Student: The target is a nitroreductase family deazaflavin-dependent oxidoreductase from an Actinomycetes bacterium.

Target sequence: MAKADRGPAWRLTTKGRKSGERRHTMVTPVTIDETDYLVAPYGAVNWVLNLRASDRATLVRGRATSRVKAVEVHGEEAGRALARYYHENEKYVAEFFDLAQHPTIIDFTRVVERYPVFRVEHPM

Starting nanobody, with both chains numbered straight from their first residue: QVQLVETGGGLVQPGGSLRLSCTASGFTFDLYFMTWYRQAPGKQRELVAVISNDGGSTNYTDSVRGRFTISRDNTKNMVYLQMNSLKPEDTAVYYCNVVMSDSWGQGTQVTVSS

This is the structural model for those sequences.
């Protein structure tokens, strides 16, 4: 699938933690029970650090724009999101995960602190 | 549509260096993380390196860490892979890509042999 017609990719806009300026990047969220999660398979990259400093963000997919709060999650919730992300994107990202051949939810929960996960919360 | 053109491969001796280049088009380059992959004969394509959209973060597989450096020039829509201390095990066709893409260029052959 060409990136020009990427269905699952969203544009994330965060506030730069040093500059205060808007920073844009493409992310591939995963959804569990109608809740969206942002997963950082490459670790604490700049968009992760920006969200840790200011949890407000904008997500754009096609013509839809959402102003959201992104809350970092841990433990089993983060592990389930990471597992979903891994299995949906395995051929692109598996080599950066330090996991067994048939990883379980416990394995994903064990490594989540290396791969930050944020729950997307929409305003009421 | 995504188009990717890799150049800079060649034949080098063990311990040598090469610099690969990738020209990317068909998408908004500075919004996307970029990658290098390689594929040795008879093996599946494997991820080598990734660079964030702004160039501020990089990561590498263990087999190349400390020897290879990924970089980008967002003004030219280019990604680079500097490969130092090359080993016969680095012999492969090298591909750049935008993360999560199934669109591939032709790649560039790197051969490390005595």
């Amino acid at each position: 699938m060409a990136k020009a017609d990427r269905g699952p990719a969203w544009r994330l806009t965060t506030k730069g933690r040093k500059s205060g300026e808007r920073r844009h990047t493409m992310v591939t969220p995963v959804t569990i029970d109608e809740t969206d999660y942002l997963v950082a398979p490459y670790g604490a990259v700049n968009w992760v650090l920006n969200l840790r400093a200011s949890d407000r963000a904008t997500l754009v997919r096609g013509r839809a724009t959402s102003r959201v709060k992104a809350v970092e999650v841990h433990g089993e919730e983060a592990g389930r999101a990471l597992a979903r992300y891994y299995h949906e994107n395995e051929k692109y990202v598996a080599e950066f995960f330090d996991l067994a051949q048939h990883p379980t939810i416990i394995d994903f929960t064990r490594v989540v602190e290396r791969y930050p996960v944020f729950r997307v919360e929409h305003p009421m | 549509q995504v188009q990717l053109v890799e150049t800079g491969g060649g034949l080098v001796q063990p311990g040598g260096s090469l610099r690969l280049s990738c020209t990317a088009s068909g998408f908004t380059f500075d919004l996307y993380f970029m990658t290098w992959y390689r594929q040795a004969p008879g093996k599946q394509r494997e991820l080598v390196a990734v660079i964030s959209n702004d160039g501020g973060s990089t990561n590498y597989t263990d087999s190349v860490r400390g020897r290879f450096t990924i970089s980008r020039d967002n003004t030219k829509n280019m990604v680079y892979l500097q490969m130092n201390s090359l080993k016969p095990e680095d012999t492969a066709v090298y591909y750049c890509n935008v993360v999560m893409s199934d669109s591939w260029g032709q790649g560039t052959q790197v051969t490390v042999s005595s």

All structures and binding effects discussed here are computational predictions; no experimental measurements were used.

Student: The first mutant is Val50Ile/Ser57Phe, with both swaps in the second loop, CDR2. How does it compare with the starting nanobody?

Tutor: It outperforms the start in silico by a plain margin and becomes the incumbent. Val50 packs against the target's Tyr42 and Phe96, and Ile50 keeps both neighbors. Ser57 rests on the target's Val45, as does Phe57. The extra nonpolar surface probably suits this greasy patch, though the pair doesn't show which swap matters.

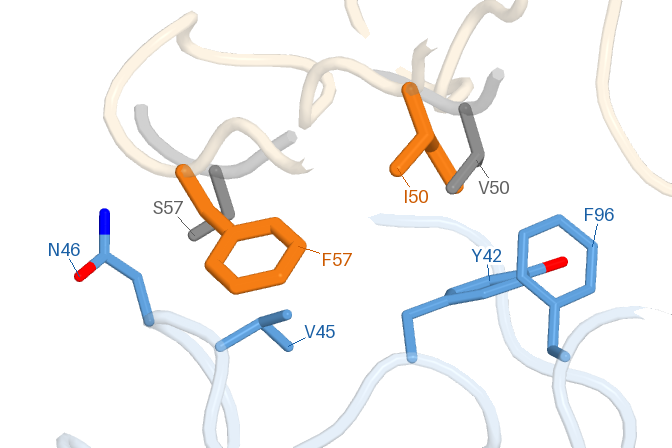
Close-up of Val50Ile/Ser57Phe, with the old side chains gray, the new ones orange and the target's Tyr42, Val45, Asn46 and Phe96 blue. Each close-up shows one of several predicted models, with close polar atoms joined by dashes; the text counts only contacts that most of the models share.

Student: Next is Met100Val/Asp102Glu, in the third loop, CDR3. One swap shortens a nonpolar side chain; the other lengthens an acid.

Tutor: The predicted effect is strongly negative, so the incumbent stays. Met100 packs on the target's Thr28, Asn89 and Tyr92, whereas Val100 only grazes Arg6 and Tyr92. Glu102 keeps Asp102's salt bridge with the target's Lys91 and its hydrogen bond to Tyr92, but no longer packs on that tyrosine. The binder's Val99 also loses its contact with the target's Tyr42. Valine is likely too small to fill methionine's space.

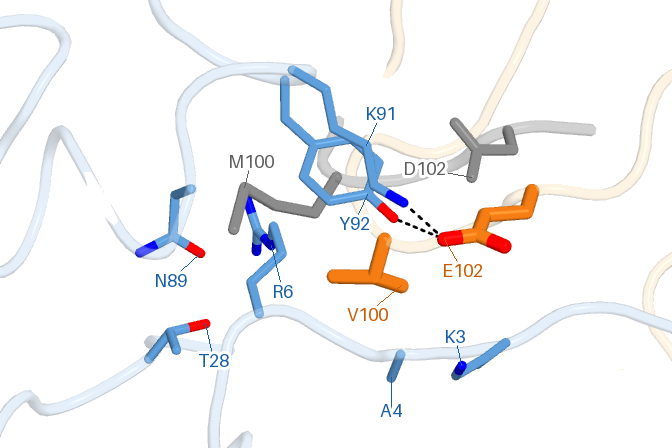
Close-up of Met100Val/Asp102Glu with the target's Lys3, Ala4, Arg6, Thr28, Asn89, Lys91 and Tyr92.

Student: What about Tyr32Phe/Ile50Asp? That removes a hydroxyl in the first loop, CDR1, and puts a charge in CDR2.

Tutor: This mutant is computed to be highly unfavorable, and the incumbent is kept. In the incumbent, Tyr32 packs on the target's Met26, and Ile50 sits against Tyr42 and Phe96. The mutant's own placement is too uncertain to read new contacts from. A likely problem is the charge of Asp50 beside two aromatic residues, but Tyr32Phe came along too.

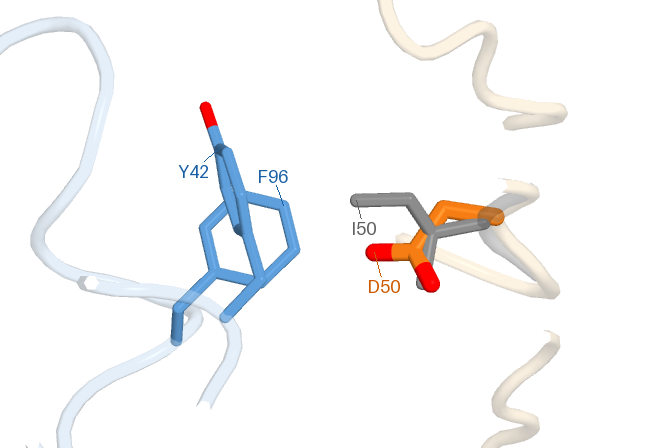
Close-up of Ile50Asp, laid onto the earlier design's pose, with the target's Tyr42 and Phe96.

Student: Then comes Phe57Ser/Met100Phe. The CDR2 swap restores the original serine, while the CDR3 swap brings in an aromatic ring.

Tutor: The predicted effect is positive, by a plain margin, and this mutant is the new incumbent. Ser57 still touches the target's Val45. Phe100 keeps the contacts Met100 made with Thr28, Asn89 and Tyr92, and adds the target's Arg6 and Val93. The broad, nonpolar ring probably covers this surface better, although the return to Ser57 may contribute as well.

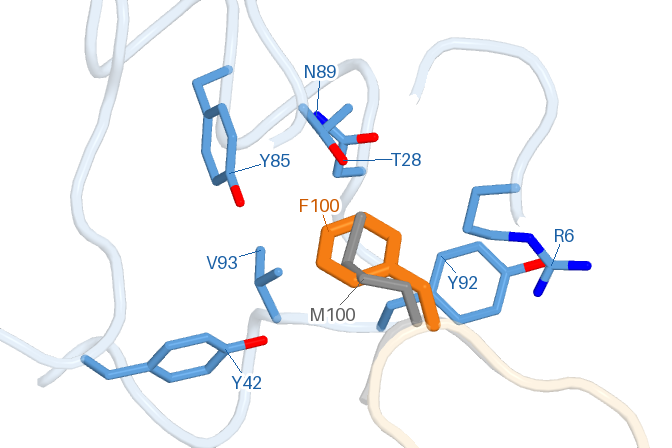
Close-up of Met100Phe with the target's Arg6, Thr28, Tyr42, Tyr85, Asn89, Tyr92 and Val93.

Student: Now Phe33Tyr/Asn53Ser. In CDR1 a ring gains a hydroxyl, and in CDR2 an amide becomes a short alcohol. What happens?

Tutor: It falls far behind the incumbent in silico and is dropped. Phe33 packs on the target's Tyr42 and Val45. Asn53 uses its side chain to hydrogen-bond the backbone of the target's His24, and also bonds with Thr25. No dependable complex is predicted for the mutant, so the fate of these contacts is unknown. Serine's shorter reach could cost hydrogen bonds, and the tyrosine hydroxyl could sit poorly in a nonpolar spot; the pair can't separate the two.

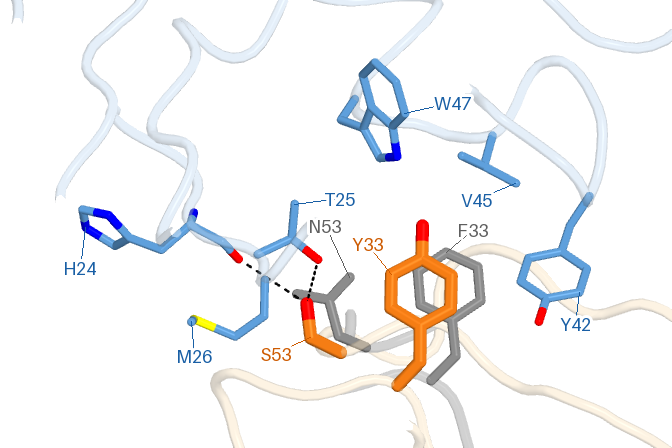
Close-up of Phe33Tyr/Asn53Ser with the target's His24, Thr25, Met26, Tyr42, Val45 and Trp47.

Student: Phe33Tyr/Asp102Glu pairs that same CDR1 swap with the longer acid in CDR3.

Tutor: It is expected to reduce affinity greatly, and the incumbent remains. At stake are Phe33's packing on the target's Tyr42 and Val45, and Asp102's salt bridge with Lys91 and contacts with Tyr92. The model doesn't settle on a trustworthy pose here. Glutamate keeps the charge but is longer, so it may fit less neatly; again, the added hydroxyl at position 33 is an equally open suspect.

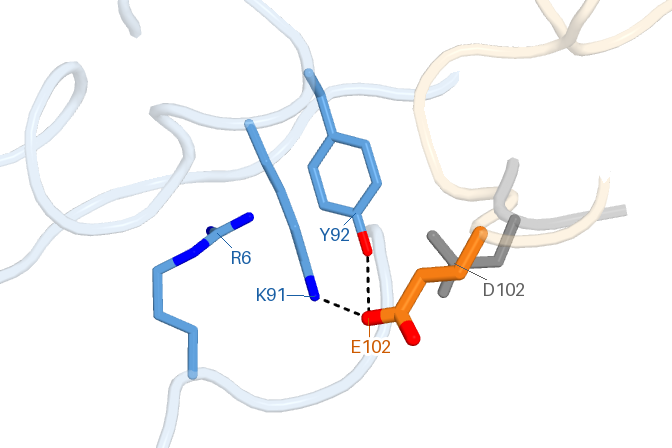
Close-up of Asp102Glu with the target's Arg6, Lys91 and Tyr92.

Student: Consider Phe33Leu/Asp54Tyr: CDR1 loses a ring, and CDR2 trades a small acid for a large aromatic.

Tutor: That mutant underperforms in silico by a wide margin, so nothing is carried forward. Phe33 supplies the packing on the target's Tyr42 and Val45, while Asp54 hydrogen-bonds to the target's Asn46. The mutant's interface can't be read with confidence. Leucine is nonpolar but lacks the aromatic ring, and tyrosine is far bulkier than aspartate, so either change might hurt.

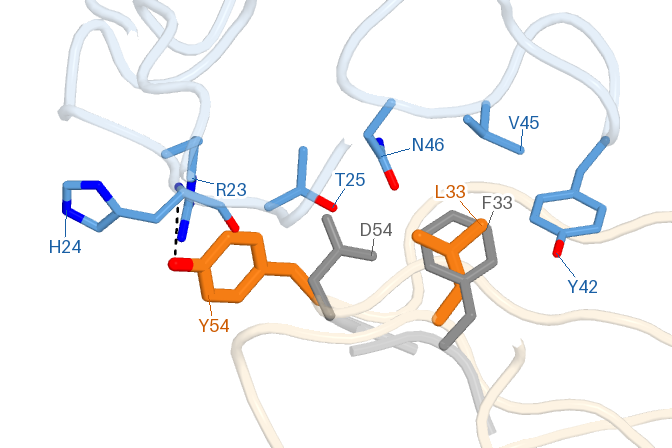
Close-up of Phe33Leu/Asp54Tyr with the target's Arg23, His24, Thr25, Tyr42, Val45 and Asn46.

Student: Tyr32Phe/Ile50Phe keeps both positions nonpolar or aromatic. Does that work?

Tutor: No: it is computed to be far worse than the incumbent. Yet Phe32 still packs on the target's Met26, as Tyr32 did, and Phe50 still meets Tyr42 and Phe96, as Ile50 did. The listed contacts therefore don't explain the drop. The missing hydroxyl or the bulkier ring may matter, but that is only a guess.

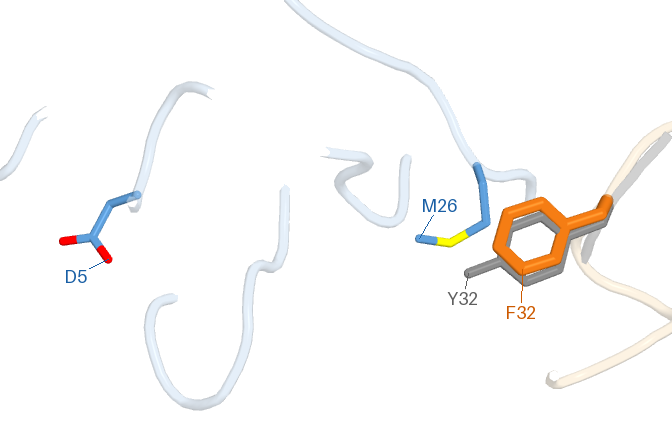
Close-up of Tyr32Phe with the target's Asp5 and Met26.

Student: In Phe33Leu/Asp102Trp, the CDR1 ring goes again, and CDR3 exchanges its acid for a large aromatic.

Tutor: The predicted effect is strongly negative; the incumbent holds. Asp102 forms a salt bridge with the target's Lys91 and both hydrogen-bonds and packs on Tyr92. Phe33 packs on Tyr42 and Val45. Although the mutant's pose is unreliable, tryptophan has no negative charge, so it can't make that salt bridge. This is a reasonable partial explanation, with Phe33Leu clouding the picture.

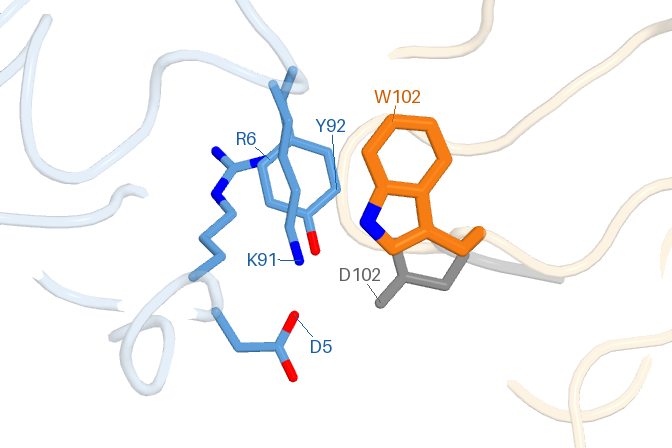
Close-up of Asp102Trp with the target's Asp5, Arg6, Lys91 and Tyr92.

Student: Ser57Leu/Ser101Val replaces two small polar residues, one in CDR2 and one in CDR3, with nonpolar ones.

Tutor: It is computed to be highly unfavorable and is set aside. Leu57 packs on the target's Val45, just as Ser57 does. Ser101 has only marginal contact with Arg6 and Tyr92, and Val101 merely brushes Tyr92. Elsewhere, the binder's Asp54 gains packing on Asn46 and Phe100 on Tyr85, but Asp102 stops packing on Tyr92. These mixed, modest changes don't account for so large a loss.

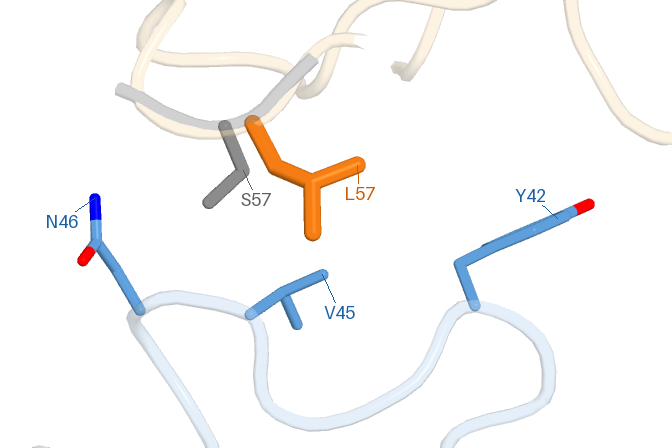
Close-up of Ser57Leu with the target's Tyr42, Val45 and Asn46.

Student: Phe27Met/Ile50Gln changes a CDR1 residue at the interface's edge and makes position 50 polar. What do the predictions say?

Tutor: The mutant underperforms the incumbent in silico, by a plain rather than a huge margin. Phe27 grazes the target's Ala2, and Met27 has no steady contact. Gln50 still packs on the target's Tyr42 and Phe96. There are even gains: the binder's Leu31 reaches Arg11, and Val99 reaches Tyr92 and Phe96. A polar amide is probably less at home than isoleucine between aromatic residues, but the contact list alone doesn't show a loss there.

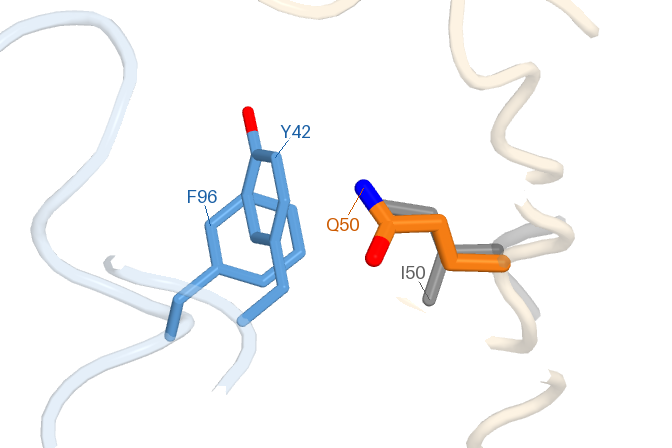
Close-up of Ile50Gln with the target's Tyr42 and Phe96.

Student: Phe33Arg/Ser101Gly puts a long, charged side chain in CDR1 and removes a small one from CDR3.

Tutor: It is expected to reduce affinity greatly, so the incumbent continues. Phe33 packs on the target's Tyr42 and Val45; Ser101 makes only slight contact with Arg6 and Tyr92. The model gives no firm view of the mutant's contacts. Placing a positive charge where a nonpolar ring had been is the more obvious liability, though the glycine's share is untested.

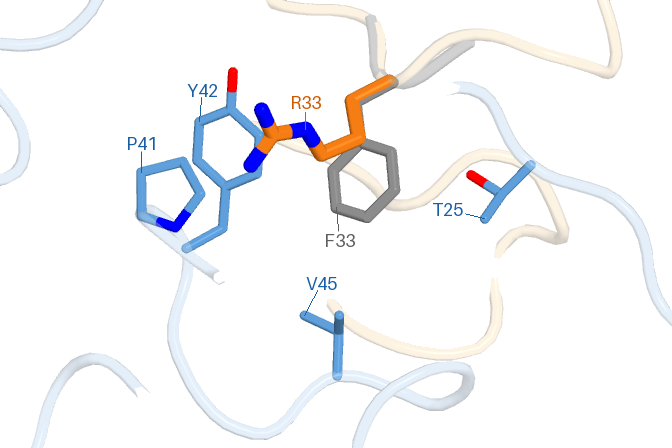
Close-up of Phe33Arg, laid onto the earlier design's pose, with the target's Thr25, Pro41, Tyr42 and Val45.

Student: Both swaps in Leu31Gln/Phe33Glu fall in CDR1, and both replace nonpolar side chains with polar ones.

Tutor: The outcome is a large predicted loss, and neither swap is kept. Leu31 packs on the target's His24 and Met26 and also shares a backbone-to-backbone hydrogen bond with Met26. Phe33 covers Tyr42 and Val45. With no credible pose for the mutant, we can't say which of these survive. Two nonpolar contacts giving way to an amide and a charge is a plausible reason.

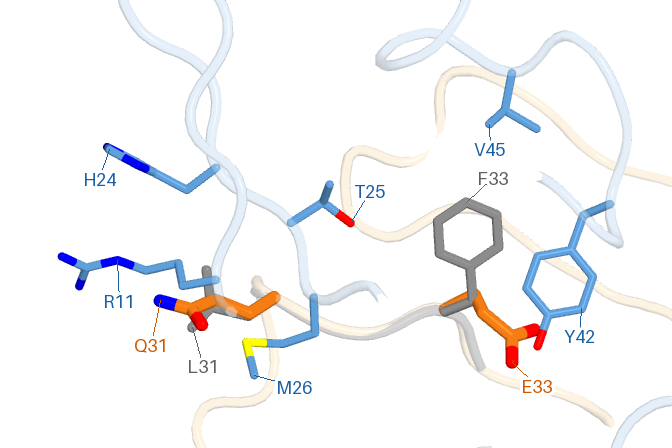
Close-up of Leu31Gln/Phe33Glu, laid onto the earlier design's pose, with the target's Arg11, His24, Thr25, Met26, Tyr42 and Val45.

Student: Phe100Ile/Ser101Arg changes neighbors in CDR3. Isoleucine is still nonpolar; arginine adds length and charge.

Tutor: In silico, it lands far below the incumbent. Phe100 packs on the target's Arg6, Thr28, Asn89, Tyr92 and Val93. Ile100 instead packs on Met26 and Val27, with its backbone hydrogen-bonded to Arg6. Arg101 finds no lasting contact, the binder's Leu31 picks up Arg11, and the whole pose shifts. Isoleucine lacks the ring and probably can't cover the same area, but Ser101Arg may also drive the shift.

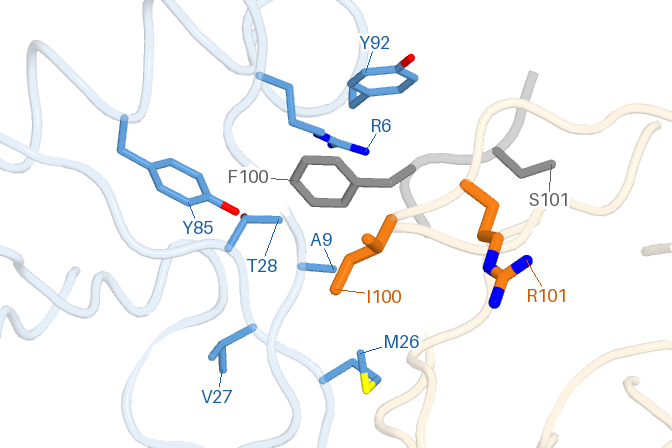
Close-up of Phe100Ile/Ser101Arg with the target's Arg6, Ala9, Met26, Val27, Thr28, Tyr85 and Tyr92.

Student: Asp30His/Phe100Tyr keeps a ring at position 100 but adds a hydroxyl, and it alters the charge in CDR1.

Tutor: The predicted effect is strongly negative, and Phe100 stays. Tyr100 retains packing on the target's Arg6, Asn89, Tyr92 and Val93 and gains a hydrogen bond to Tyr85, but loses Thr28. Asp30 only skims the target's His24, and His30 has no stable contact at all. Losses this small don't explain the size of the drop.

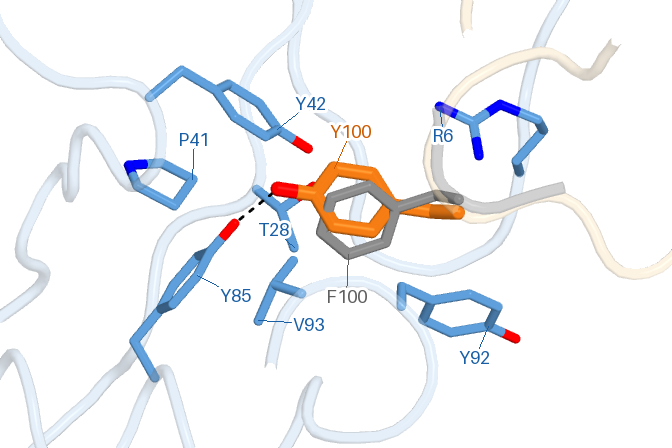
Close-up of Phe100Tyr with the target's Arg6, Thr28, Pro41, Tyr42, Tyr85, Tyr92 and Val93.

Student: What about Gly26Glu/Ser57Arg, which places a large charged residue in both CDR1 and CDR2?

Tutor: This one is computed to be much worse than the incumbent. Gly26 lies near the target's Ala2 with little real contact, while Ser57 packs on Val45. The predicted complex is too unsure to reveal what replaces them. Arginine's bulk and charge may suit the nonpolar Val45 poorly, but Gly26Glu could be just as responsible.

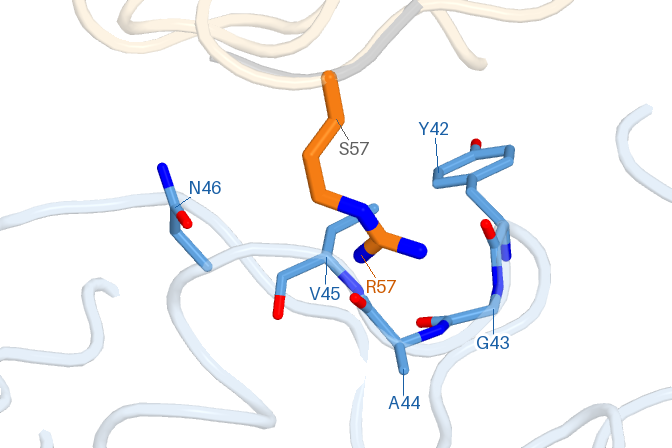
Close-up of Ser57Arg, laid onto the earlier design's pose, with the target's Tyr42, Gly43, Ala44, Val45 and Asn46.

Student: Leu31Glu/Ser57Ile makes CDR1 acidic and CDR2 more nonpolar.

Tutor: It trails the incumbent badly in silico and is rejected. Leu31 provides packing on the target's His24 and Met26 plus the backbone pairing with Met26; Ser57 provides contact with Val45. The mutant has no pose worth interpreting. A negative charge is a poor substitute for leucine's nonpolar contact with Met26, which may be part of the answer.

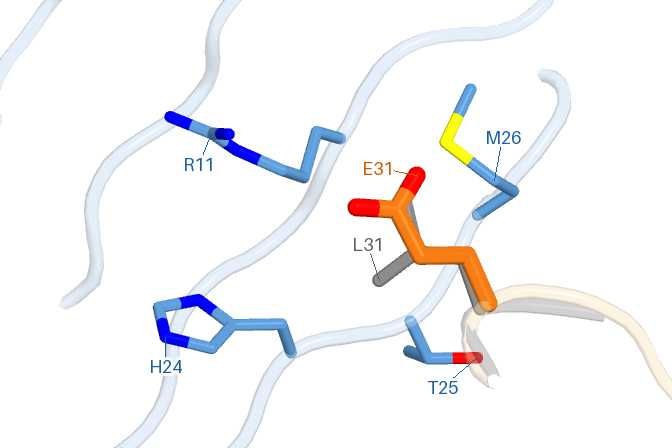
Close-up of Leu31Glu, laid onto the earlier design's pose, with the target's Arg11, His24, Thr25 and Met26.

Student: Leu31Thr/Tyr32Leu works on adjacent CDR1 positions: a smaller, more polar residue, then a nonpolar one without a ring.

Tutor: A large drop in affinity is expected, so the incumbent is unchanged. Leu31 touches His24 and Met26 of the target, and Tyr32 also packs on Met26. The mutant's arrangement remains unresolved. Threonine offers less nonpolar surface and leucine no aromatic ring, so this stretch may cover Met26 less well.

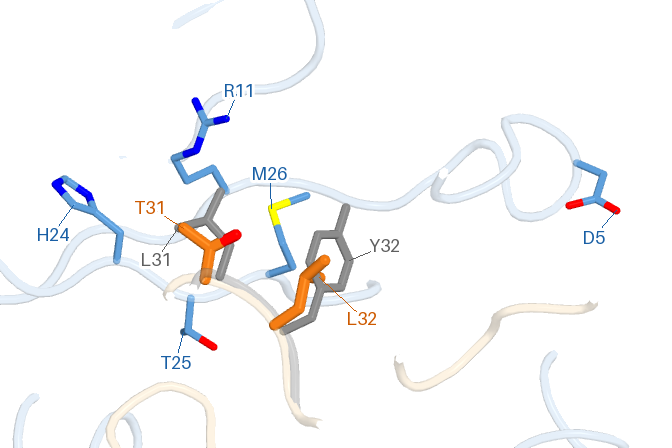
Close-up of Leu31Thr/Tyr32Leu with the target's Asp5, Arg11, His24, Thr25 and Met26.

Student: And Leu31Asp/Tyr32Glu, which makes the same two positions acidic?

Tutor: It is computed to be far less favorable than the incumbent, despite visible new contacts. Asp31 forms a salt bridge with the target's Arg23 and a hydrogen bond to Asn46. Glu32 packs on Thr25, and its side chain hydrogen-bonds the backbone of Met26. However, the binder adopts a different pose, and the nonpolar packing on Met26 is gone. The new polar contacts probably don't make up for that.

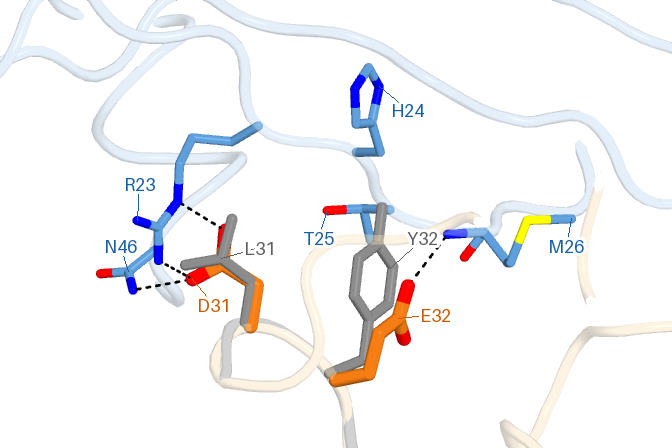
Close-up of Leu31Asp/Tyr32Glu, with the old binder laid onto the new pose, and the target's Arg23, His24, Thr25, Met26 and Asn46.

Student: So which design is best overall?

Tutor: It is the Phe57Ser/Met100Phe mutant. Since position 57 is serine again, it differs from the start only by Val50Ile and Met100Phe. It is predicted to be far better than the start, with a confidently modelled interface.

Final design: QVQLVETGGGLVQPGGSLRLSCTASGFTFDLYFMTWYRQAPGKQRELVAIISNDGGSTNYTDSVRGRFTISRDNTKNMVYLQMNSLKPEDTAVYYCNVVFSDSWGQGTQVTVSS

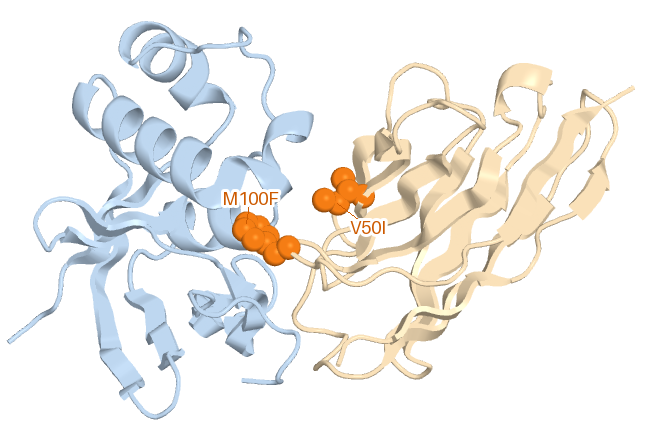
The whole final complex, with the target pale blue, the binder pale orange and the side chains that differ from the start shown as orange spheres.

Student: What does this target want from a binder?

Tutor: The predictions favor a nonpolar center with a few well-placed polar contacts. In CDR1, keep Leu31 and Tyr32 over the target's Met26, and Phe33 against Tyr42 and Val45. Every replacement tried at these three positions was in a much worse mutant, always with a second swap, so the pattern is consistent but not isolated.

In CDR2, Ile50 suits the space by Tyr42 and Phe96; mutants with aspartate, glutamine or phenylalanine there all did worse. Keep Asn53 for His24 and Thr25, and Asp54 for Asn46, though each was tested only once, alongside a Phe33 swap. Small Ser57 is the safe choice near Val45. Phenylalanine there was part of one improvement, but leucine, isoleucine and arginine all appeared in losing pairs.

In CDR3, position 100 favors a broad, nonpolar aromatic: phenylalanine came with a gain, while valine, isoleucine and tyrosine came with losses. Asp102 should stay to pair with Lys91 and meet Tyr92; even glutamate, with the same charge, fared badly in both its pairings.

So avoid charges in the nonpolar center, and don't assume that a similar side chain, or a retained contact, means retained affinity. Several mutants kept most of their contacts and were still predicted to bind much less well.